# An antibody Fv against ribonuclease P protein component 4

The target was ribonuclease P protein component 4 from Sulfolobaceae: MRRKNQIKKRIIELIELAYNTAKSGNLELAREYVKLAEMYSRKGKVEIPLKYKRMFCRKCYTPLIIGVTERRRMRSKILIRTCLICNWQRRYVLSGNKRSDKENES

The starting design, numbered sequentially along each chain, was: VH: QVQLVQSGAEVKKPGASVKVSCKASGYTFTRYAIHWVRQAPGQGLEWMGYIIPLFNYTKYNEKFKGKATMTSDTSASTAYMELSSLRSDDTAVYYCARFDRGTEVPQHYWGQGTTVTVSS VL: DIVMTQSPSTLSASVGDRVTITCKASQSIYDGLAWYQQKPGKAPKLLISDASKLQSGVPSRFSGSGSGTEFTLTISSLQPDDFATYFCQQDDDTELTFGQGTKLEIK

Modelled complex:
Amino acid sequence: MRRKNQIKKRIIELIELAYNTAKSGNLELAREYVKLAEMYSRKGKVEIPLKYKRMFCRKCYTPLIIGVTERRRMRSKILIRTCLICNWQRRYVLSGNKRSDKENES
Amino acid sequence: QVQLVQSGAEVKKPGASVKVSCKASGYTFTRYAIHWVRQAPGQGLEWMGYIIPLFNYTKYNEKFKGKATMTSDTSASTAYMELSSLRSDDTAVYYCARFDRGTEVPQHYWGQGTTVTVSS
Amino acid sequence: DIVMTQSPSTLSASVGDRVTITCKASQSIYDGLAWYQQKPGKAPKLLISDASKLQSGVPSRFSGSGSGTEFTLTISSLQPDDFATYFCQQDDDTELTFGQGTKLEIK
Repeated sequence: MRRKNQIKKRIIELIELAYNTAKSGNLELAREYVKLAEMYSRKGKVEIPLKYKRMFCRKCYTPLIIGVTERRRMRSKILIRTCLICNWQRRYVLSGNKRSDKENES
Repeated sequence: QVQLVQSGAEVKKPGASVKVSCKASGYTFTRYAIHWVRQAPGQGLEWMGYIIPLFNYTKYNEKFKGKATMTSDTSASTAYMELSSLRSDDTAVYYCARFDRGTEVPQHYWGQGTTVTVSS
Repeated sequence: DIVMTQSPSTLSASVGDRVTITCKASQSIYDGLAWYQQKPGKAPKLLISDASKLQSGVPSRFSGSGSGTEFTLTISSLQPDDFATYFCQQDDDTELTFGQGTKLEIK
């Protein structure tokens, strides 16, 4: 549907804006952009694409910037991502395939 | 190449304050947290907290809330820690450190330490 | 807070001895443990990260093992340069904590 595609575009734009806003040093505004993107997703019944869903902390809504707000560790075949603001962790099992997320490339 | 260079030793009287500096070089200062760790004479290491300079975001060990204030100056690539209302048991070496950037091989960089002596 | 408990506090040993130092966490830290060596007047030096990953330039006589709540640092054959204080540190949490230290002294 044309309307859902427009909502999806807005969600992506907000998450990209949030990331750039955090990189510019405004964490609180960046969090508000993430929250707005999640509101559009919920009300519009439009999923946030996986690439963008992985760009922020699901607990405190901080955009995840490797080495600044996010720590990544590999333990065996498990990628562990930690939000350095609130200590929320997410674990990914990488069995069977290489990481395809560009955030996981060095 | 990464270096953390701290300000020199300080001797203070009880009740005074002190501000220790930690000048960073060899990397993008705003991209990494700076941690502060203290070591009292003959004692172990105590983590005091960190600052993320990009946001001036601070996280303190609860023990040091109200005692320590961490700040940074991004234009000078320098982190600061101020200790207030000094007591004799604040006598310690204070280190700044940059830990692990969250990738495969952790890299730890320590300042040389700043001795703060509080005596009457 | 994650409490790190080292034992022993002091260890006397001779050159050539095999020594072990243990570190216990108050809760699981998986393999999020580092070992440091510190000599008087110097900043700590990282020996081992992630419980068992030996750092570049650290002699192979140093090894680490363990996961979860119990960890060991082993020096297989003590050398004169190894007499120092050793600390464990957890970095699984963003609030870091250190063990109280183990002073390794010449017998």

All structures were predictions, and every binding outcome was inferred from them rather than measured.

## The heavy loops and CDR-L3

Trial 1 combined heavy Y50W and I52G in CDR-H2, and its predicted affinity came out far behind that of the start, which remained the working design. Heavy Tyr50 had hydrogen-bonded to the backbone of target Leu84, while heavy Ile52 grazed target Val68 and Ile85. The variant could not be placed reliably on the target, so neither the missing hydroxyl nor the missing aliphatic side chain could be singled out.

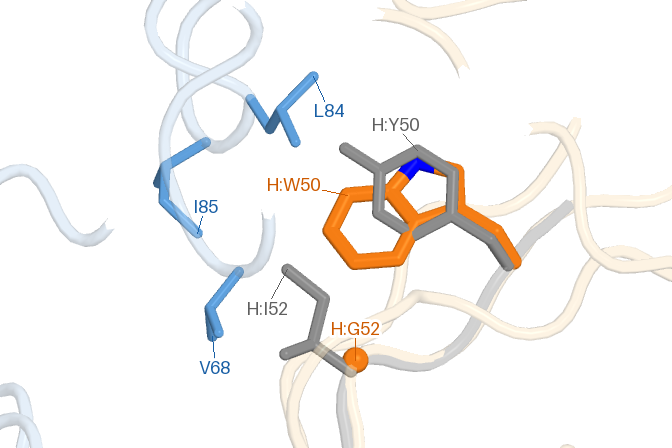
Heavy Y50W and I52G are overlaid on the earlier pose, with old side chains gray, new ones orange, and target Val68, Leu84 and Ile85 blue. Here and below, any dashes link polar atoms that lie close in one sampled model; some don't hold up in repeat predictions, and the text doesn't count them.

In trial 2, light T94V in CDR-L3 seemed to help predicted binding and was carried forward. Like threonine, valine rested against target Leu84 and Asn87 and bonded to the latter through its backbone. Replacing a hydroxyl with a methyl may have suited the leucine, although light Asp92 also gained a salt bridge to target Arg73.

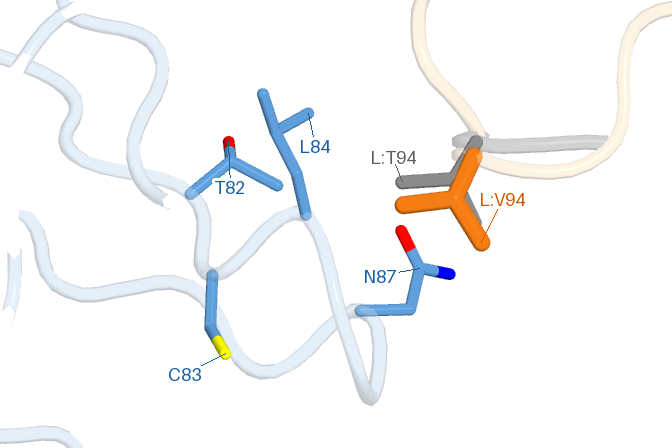
Light T94V is shown with target Thr82, Cys83, Leu84 and Asn87.

For trial 3, with heavy R31D and G102Y and light S52D, the call was that predicted binding rose, and all three were kept. In CDR-H3, heavy Tyr102 packed against target Ile66 and Arg72, which glycine had only brushed, plausibly burying more surface. Heavy Asp31 in CDR-H1 loosened the contact with target Val68, and light position 52 in CDR-L2 remained without a stable partner. The pose also shifted, costing light-chain salt bridges, so no single mutation could be credited.

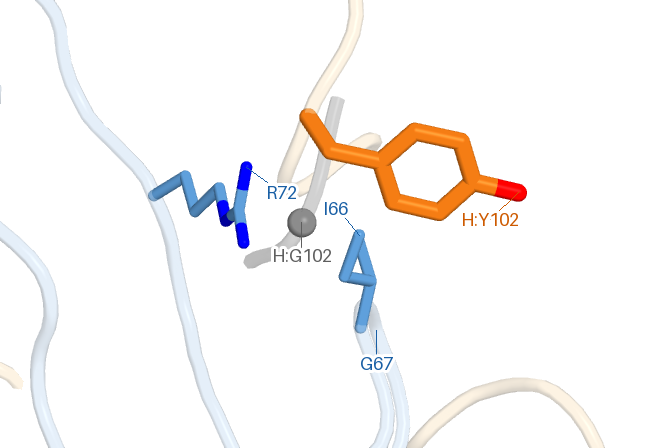
Heavy G102Y is shown with target Ile66, Gly67 and Arg72.

In a word, the prediction for trial 4, heavy R101E with light D92Y, was better, and both entered the working design. In CDR-H3, heavy Glu101 kept the contact with target Gly67 and added packing against Arg71, a backbone-to-backbone bond with Arg72 and a salt bridge to Arg73. The charge reversal probably suited this arginine-rich strand. Light Tyr92 may also have contributed, exchanging a salt bridge to target Arg75 for contact with Ile80 and a hydrogen bond to Arg91.

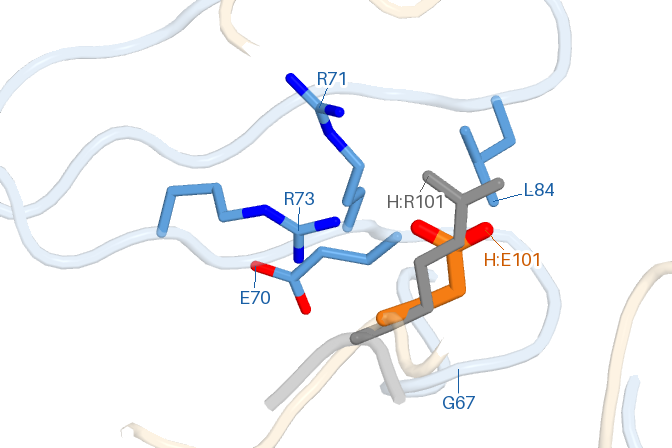
Heavy R101E is shown with target Gly67, Glu70, Arg71, Arg73 and Leu84.

Trial 5 introduced heavy E101Y and T103G in CDR-H3, and modelled affinity fell far behind the working design. No dependable pose emerged. Heavy Thr103 had made no lasting contact, so removing the glutamate beside target Arg71 and Arg73 was the likelier cause.

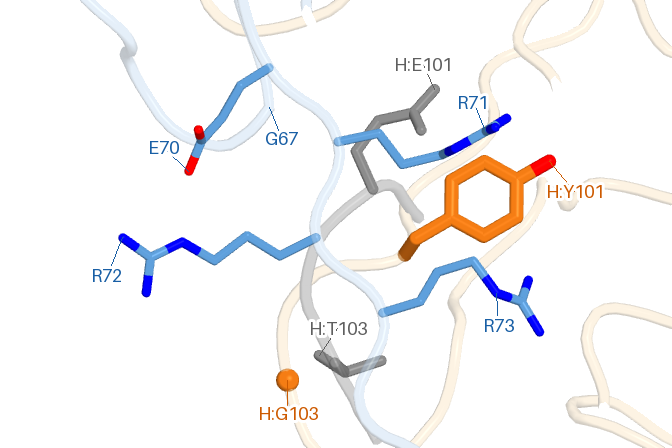
Heavy E101Y and T103G are shown with target Arg71, Arg72 and Arg73.

In trial 6, heavy Y57M with light Y92D and V94L appeared to hurt predicted binding badly. Heavy Met57 in CDR-H2 touched target Leu27 and Ile85 but lacked tyrosine's hydrogen bond to the Ile85 backbone. Light Asp92 gave up target Ile80 and Arg91, whereas light Leu94 retained valine's partners. The salt bridge from heavy Glu101 to target Arg73 also disappeared, leaving several possible causes.

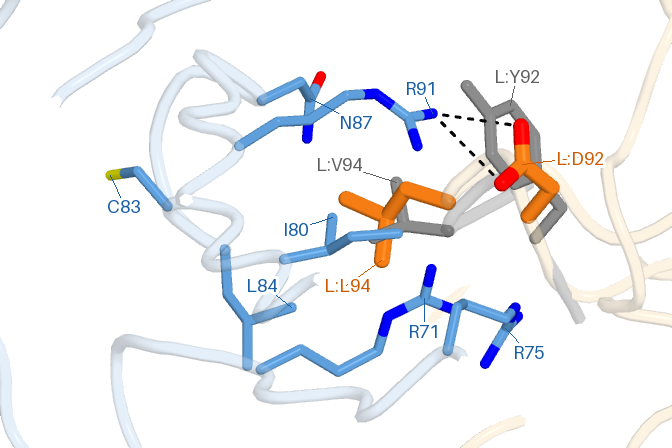
Light V94L and Y92D are shown with target Arg71, Ile80, Leu84, Asn87 and Arg91.

The call on trial 7, heavy Y32H, T103G and E104Y, was that computed binding went up, and this became the working design. Heavy His32 in CDR-H1 skimmed target Gly67 as tyrosine had, and neither CDR-H3 position held a steady contact before or after. Any benefit was presumably indirect, perhaps through loop shape. Heavy Tyr102 gained packing against target Gly67, heavy Pro106 met target Arg73, and the light Tyr92 backbone bonded to target Gln89, although heavy Glu101 lost its bridge to target Arg73.

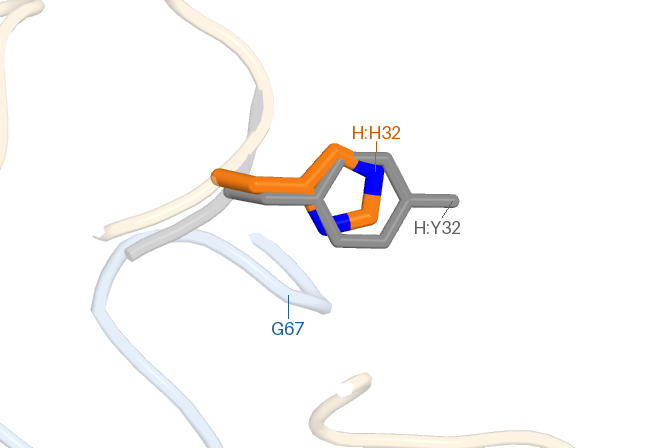
Heavy Y32H is shown with target Gly67.

## The helical edge and the basic strands

Trial 8, heavy L54K and Y102F with light G32M, was best summed up as far worse in prediction. Heavy Leu54 in CDR-H2 had lain against target Lys23, Gly25 and Val68. Lysine bonded to the backbone of the helical Lys23 but lost Gly25, and may have brought unwelcome positive charge. Heavy Phe102 exchanged target Gly67 for Arg72, while light Met32 in CDR-L1 reached target Arg73. Light Tyr30 lost its packing and light Asp91 its salt bridge with target Arg75, which could equally have mattered.

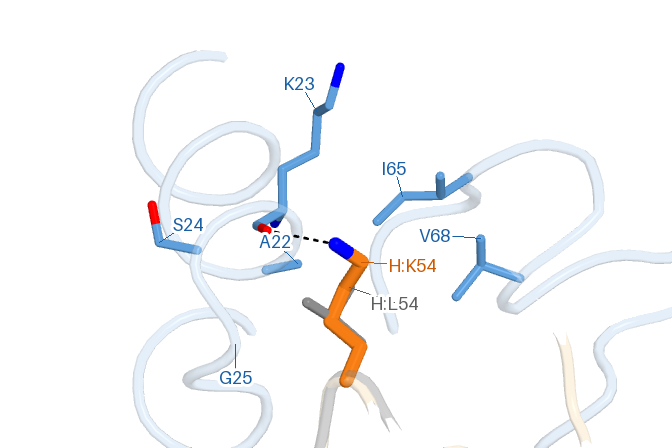
Heavy L54K is shown with target Ala22, Lys23, Gly25 and Val68.

With light Y92T alone, in trial 9, predicted affinity came out about even, and the working design kept tyrosine. Threonine preserved the backbone bond to target Gln89 but lost the side-chain contacts with Gln89 and Arg91. The phenol therefore seemed dispensable in this setting.

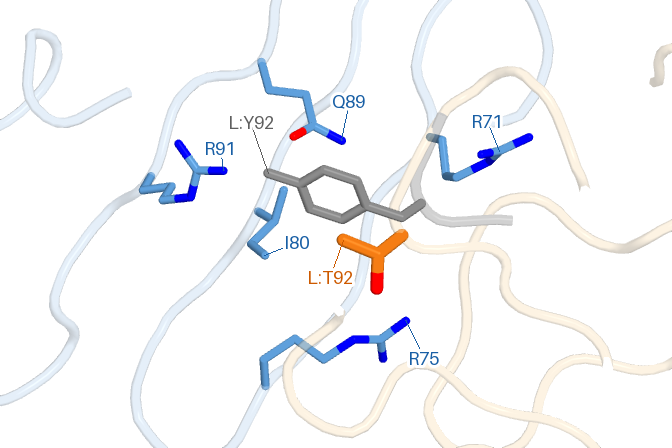
Light Y92T is shown with target Ile80, Gln89 and Arg91.

In trial 10, heavy Y57V and P106W with light D91W seemed to do great harm to modelled binding. Light Asp91 in CDR-L3 had formed salt bridges with target Arg73 and Arg75, whereas bulky, neutral tryptophan scarcely reached Arg71 and Arg73. Heavy Val57 lost the hydrogen bond and most of the packing at target Ile85, while heavy Trp106 in CDR-H3 still met target Arg73. Lost charge pairing and a weaker hold on Ile85 were both plausible causes.

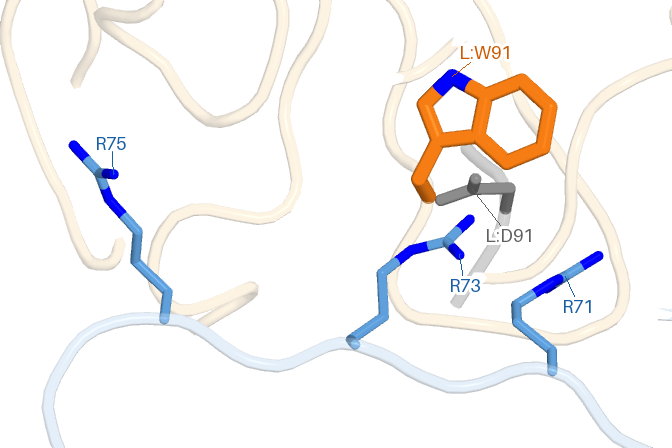
Light D91W is shown with target Arg71, Arg73 and Arg75.

For the reversion light V94T in trial 11, the call was that predicted binding stayed roughly flat, and valine remained. Threonine lay against the same target Leu84 and Asn87 and regained a backbone bond to Asn87. Valine's earlier advantage thus appeared to depend on context, rather than on a fixed need for a nonpolar side chain.

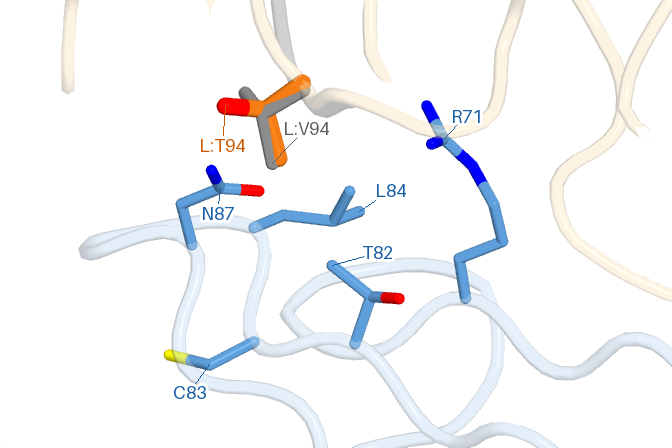
Light V94T is shown with target Thr82, Leu84 and Asn87.

The word for light L96T in CDR-L3, as predicted in trial 12, was neutral, and it was not adopted. Leucine had only grazed target Arg71, and threonine found no regular partner, as might be expected of a peripheral position. Elsewhere, light Val94 gained contact with target Arg71 while heavy Pro106 left target Arg73.

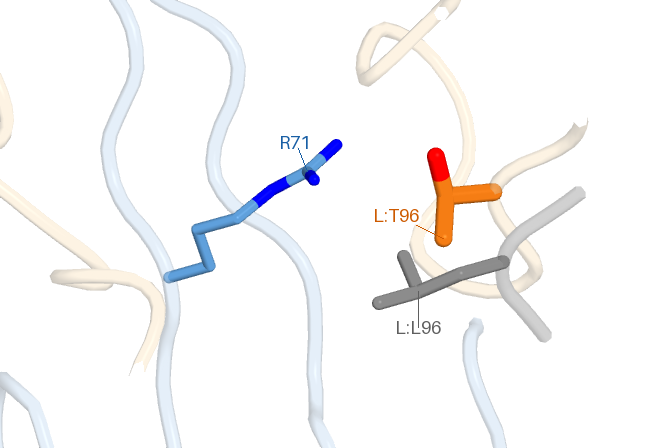
Light L96T is shown with target Arg71.

Trial 13 joined heavy P106A to light D50E and Y92E, and its computed affinity came out behind the working design. Heavy Ala106 no longer reached target Arg73. In CDR-L2, light Glu50 touched that arginine but lost aspartate's salt bridge to target Arg75, suggesting that length mattered as well as charge. Light Glu92 formed a salt bridge with target Arg91, apparently without offsetting these losses or those of the CDR-H3 backbone bonds to Arg73.

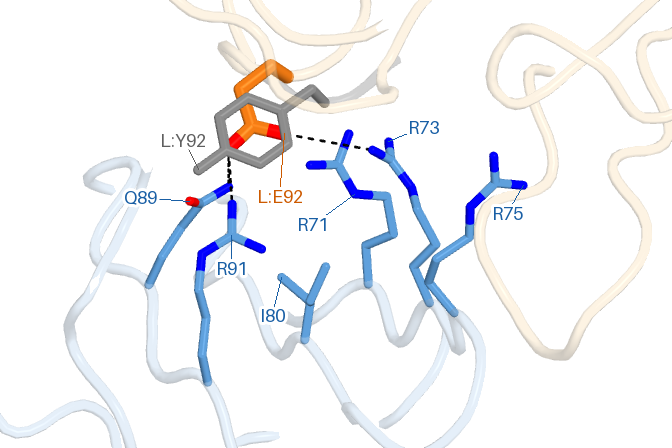
Light Y92E is shown with target Arg71, Gln89 and Arg91.

In trial 14, heavy I52F with light Y30W and D91G appeared to hurt predicted binding severely. Heavy Phe52 extended its packing from target Val68 to Leu84 and Ile85. Light Trp30 in CDR-L1 covered target Ile78, Ile80 and Arg91, but without tyrosine's hydrogen bond to Arg91 or its contact with Arg75. Light Gly91 kept only the backbone bond to target Arg71. Larger aromatic surfaces seemingly could not replace the lost polar interactions.

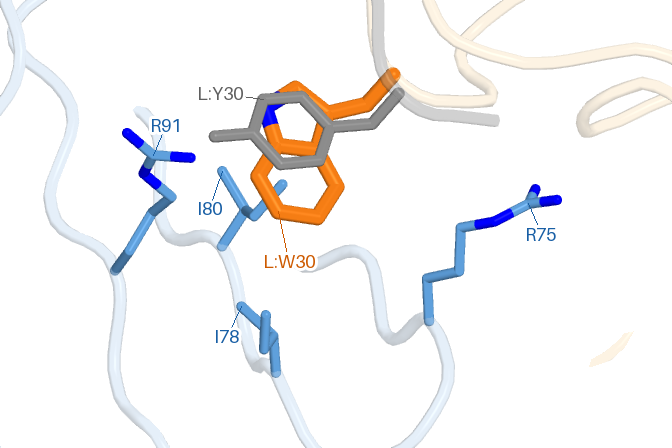
Light Y30W is shown with target Arg75, Ile78, Ile80 and Arg91.

## CDR-H3 and the arginine strand

The call for trial 15, heavy Y50V and E101H, was that expected binding went down. Heavy Val50 could not supply the hydrogen bond to the backbone of target Leu84. In the working design, heavy Glu101 formed a salt bridge with target Arg71 and backbone bonds with Arg72 and Arg73; histidine, usually uncharged, merely leaned on Arg71. Either loss could have explained the decline.

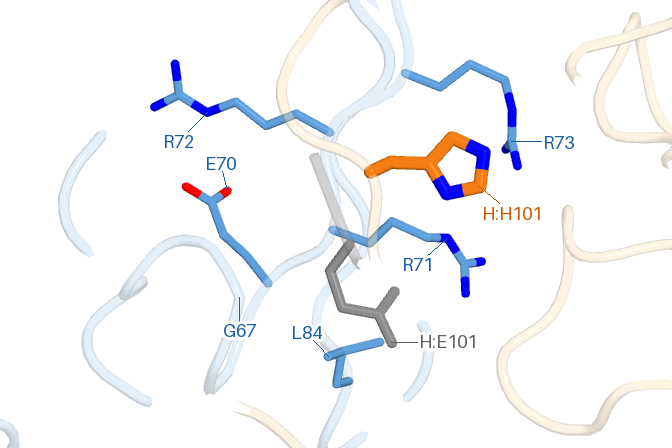
Heavy E101H is shown with target Arg71, Arg72, Arg73 and Leu84.

Trial 16, heavy A33G and E101D with light D91S, was predicted to be, in a word, worse. Heavy position 33 in CDR-H1 stayed in marginal contact with target Gly67. Heavy Asp101 retained the charge yet only packed against target Arg71, suggesting that glutamate's reach was useful. However, light Ser91 also surrendered the salt bridges to target Arg73 and Arg75, so the effect of length was not isolated.

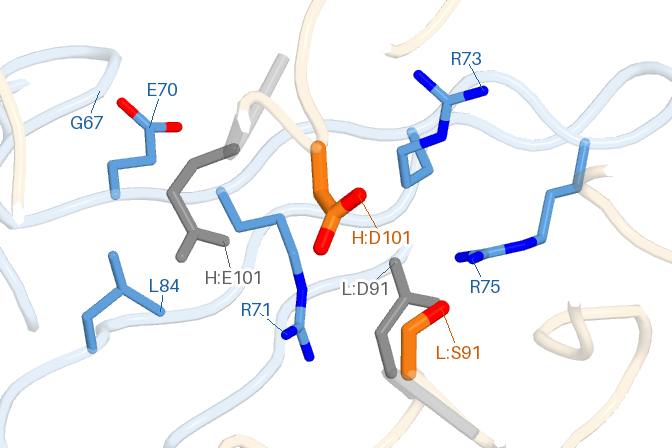
Heavy E101D and light D91S are shown with target Arg71, Arg73 and Arg75.

With heavy I52L and E101H and light D93N, in trial 17, modelled affinity trailed the working design. Heavy Leu52 sat more loosely against target Val68, and heavy His101 touched target Arg71 and Arg73 without glutamate's polar bonds. In CDR-L3, light Asn93 traded a backbone bond to target Arg71 for contact with Asn87. A new salt bridge from light Asp52 to target Arg75 apparently did not compensate.

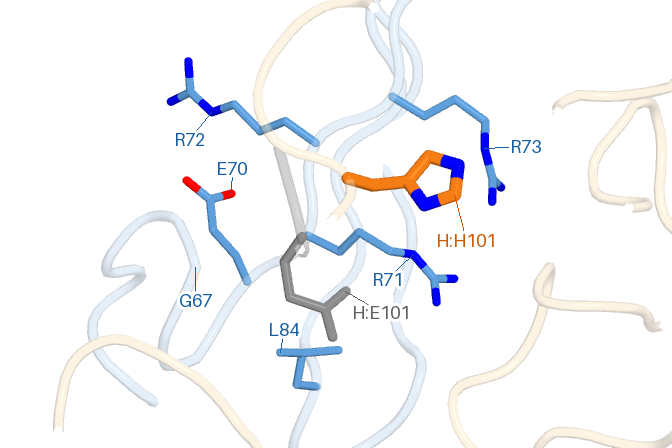
Heavy E101H is shown with target Gly67, Arg71, Arg72 and Arg73.

In trial 18, heavy E101K and light D91Y seemed to hurt predicted binding greatly. Heavy Lys101 held no stable contact, consistent with repulsion from the target's arginines. Light Tyr91 kept its backbone bond to target Arg71 and lay against Arg73, but could not form aspartate's salt bridges.

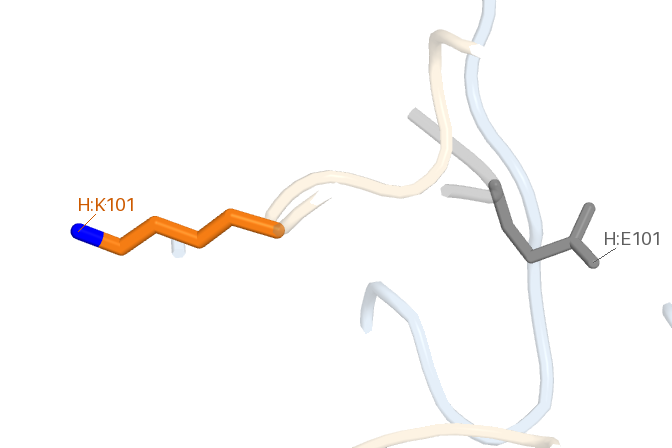
Heavy E101K is shown with the old binder overlaid on the new pose.

## The interface as a whole

The best design overall came from trial 7. It carried heavy R31D, Y32H, R101E, G102Y, T103G and E104Y with light S52D, D92Y and T94V. Its interface was confidently modelled, and it was predicted to bind far better than the start.

Its sequence was: VH: QVQLVQSGAEVKKPGASVKVSCKASGYTFTDHAIHWVRQAPGQGLEWMGYIIPLFNYTKYNEKFKGKATMTSDTSASTAYMELSSLRSDDTAVYYCARFDEYGYVPQHYWGQGTTVTVSS VL: DIVMTQSPSTLSASVGDRVTITCKASQSIYDGLAWYQQKPGKAPKLLISDADKLQSGVPSRFSGSGSGTEFTLTISSLQPDDFATYFCQQDYDVELTFGQGTKLEIK

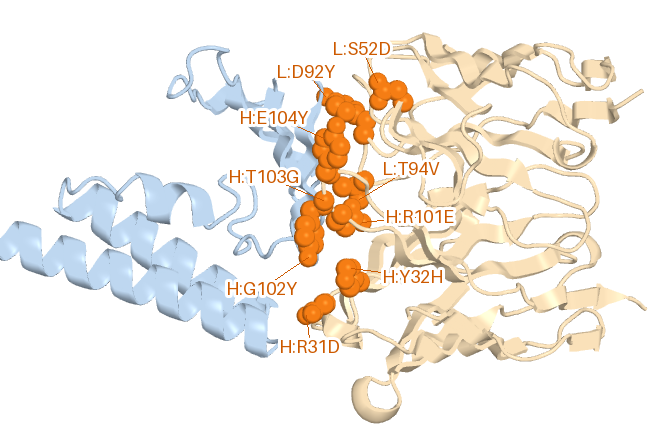
The final complex is shown with the target pale blue, the binder pale orange, and side chains that differ from the start as orange spheres.

The predictions favored acidic side chains facing target Arg71, Arg73 and Arg75: glutamate at heavy 101 and aspartate at light 91, supported by light Asp31 and Asp50. Around them, heavy Tyr50 and Tyr57 bonded to the backbone of target Leu84 and Ile85, light Tyr30 bonded to target Arg91, and heavy Tyr102 covered target Ile66 and Gly67. The nonpolar heavy Ile52, Leu54 and Phe55 occupied the patch around target Val68, and heavy Pro106 rested against target Arg73. Heavy Phe55 and light Asp31 were never varied, so their roles were inferred from contacts alone. Light positions 92, 94 and 96 each tolerated threonine.

The predictions disfavored variants that neutralized, reversed or resized the central acids, removed the hydrogen-bonding tyrosines at heavy 50, heavy 57 or light 30, or put lysine at heavy 54. Because those mutations always came with others, the evidence was firmer for the pattern than for any one residue: well-placed acids along the arginine strand, flanked by tyrosines and nonpolar packing.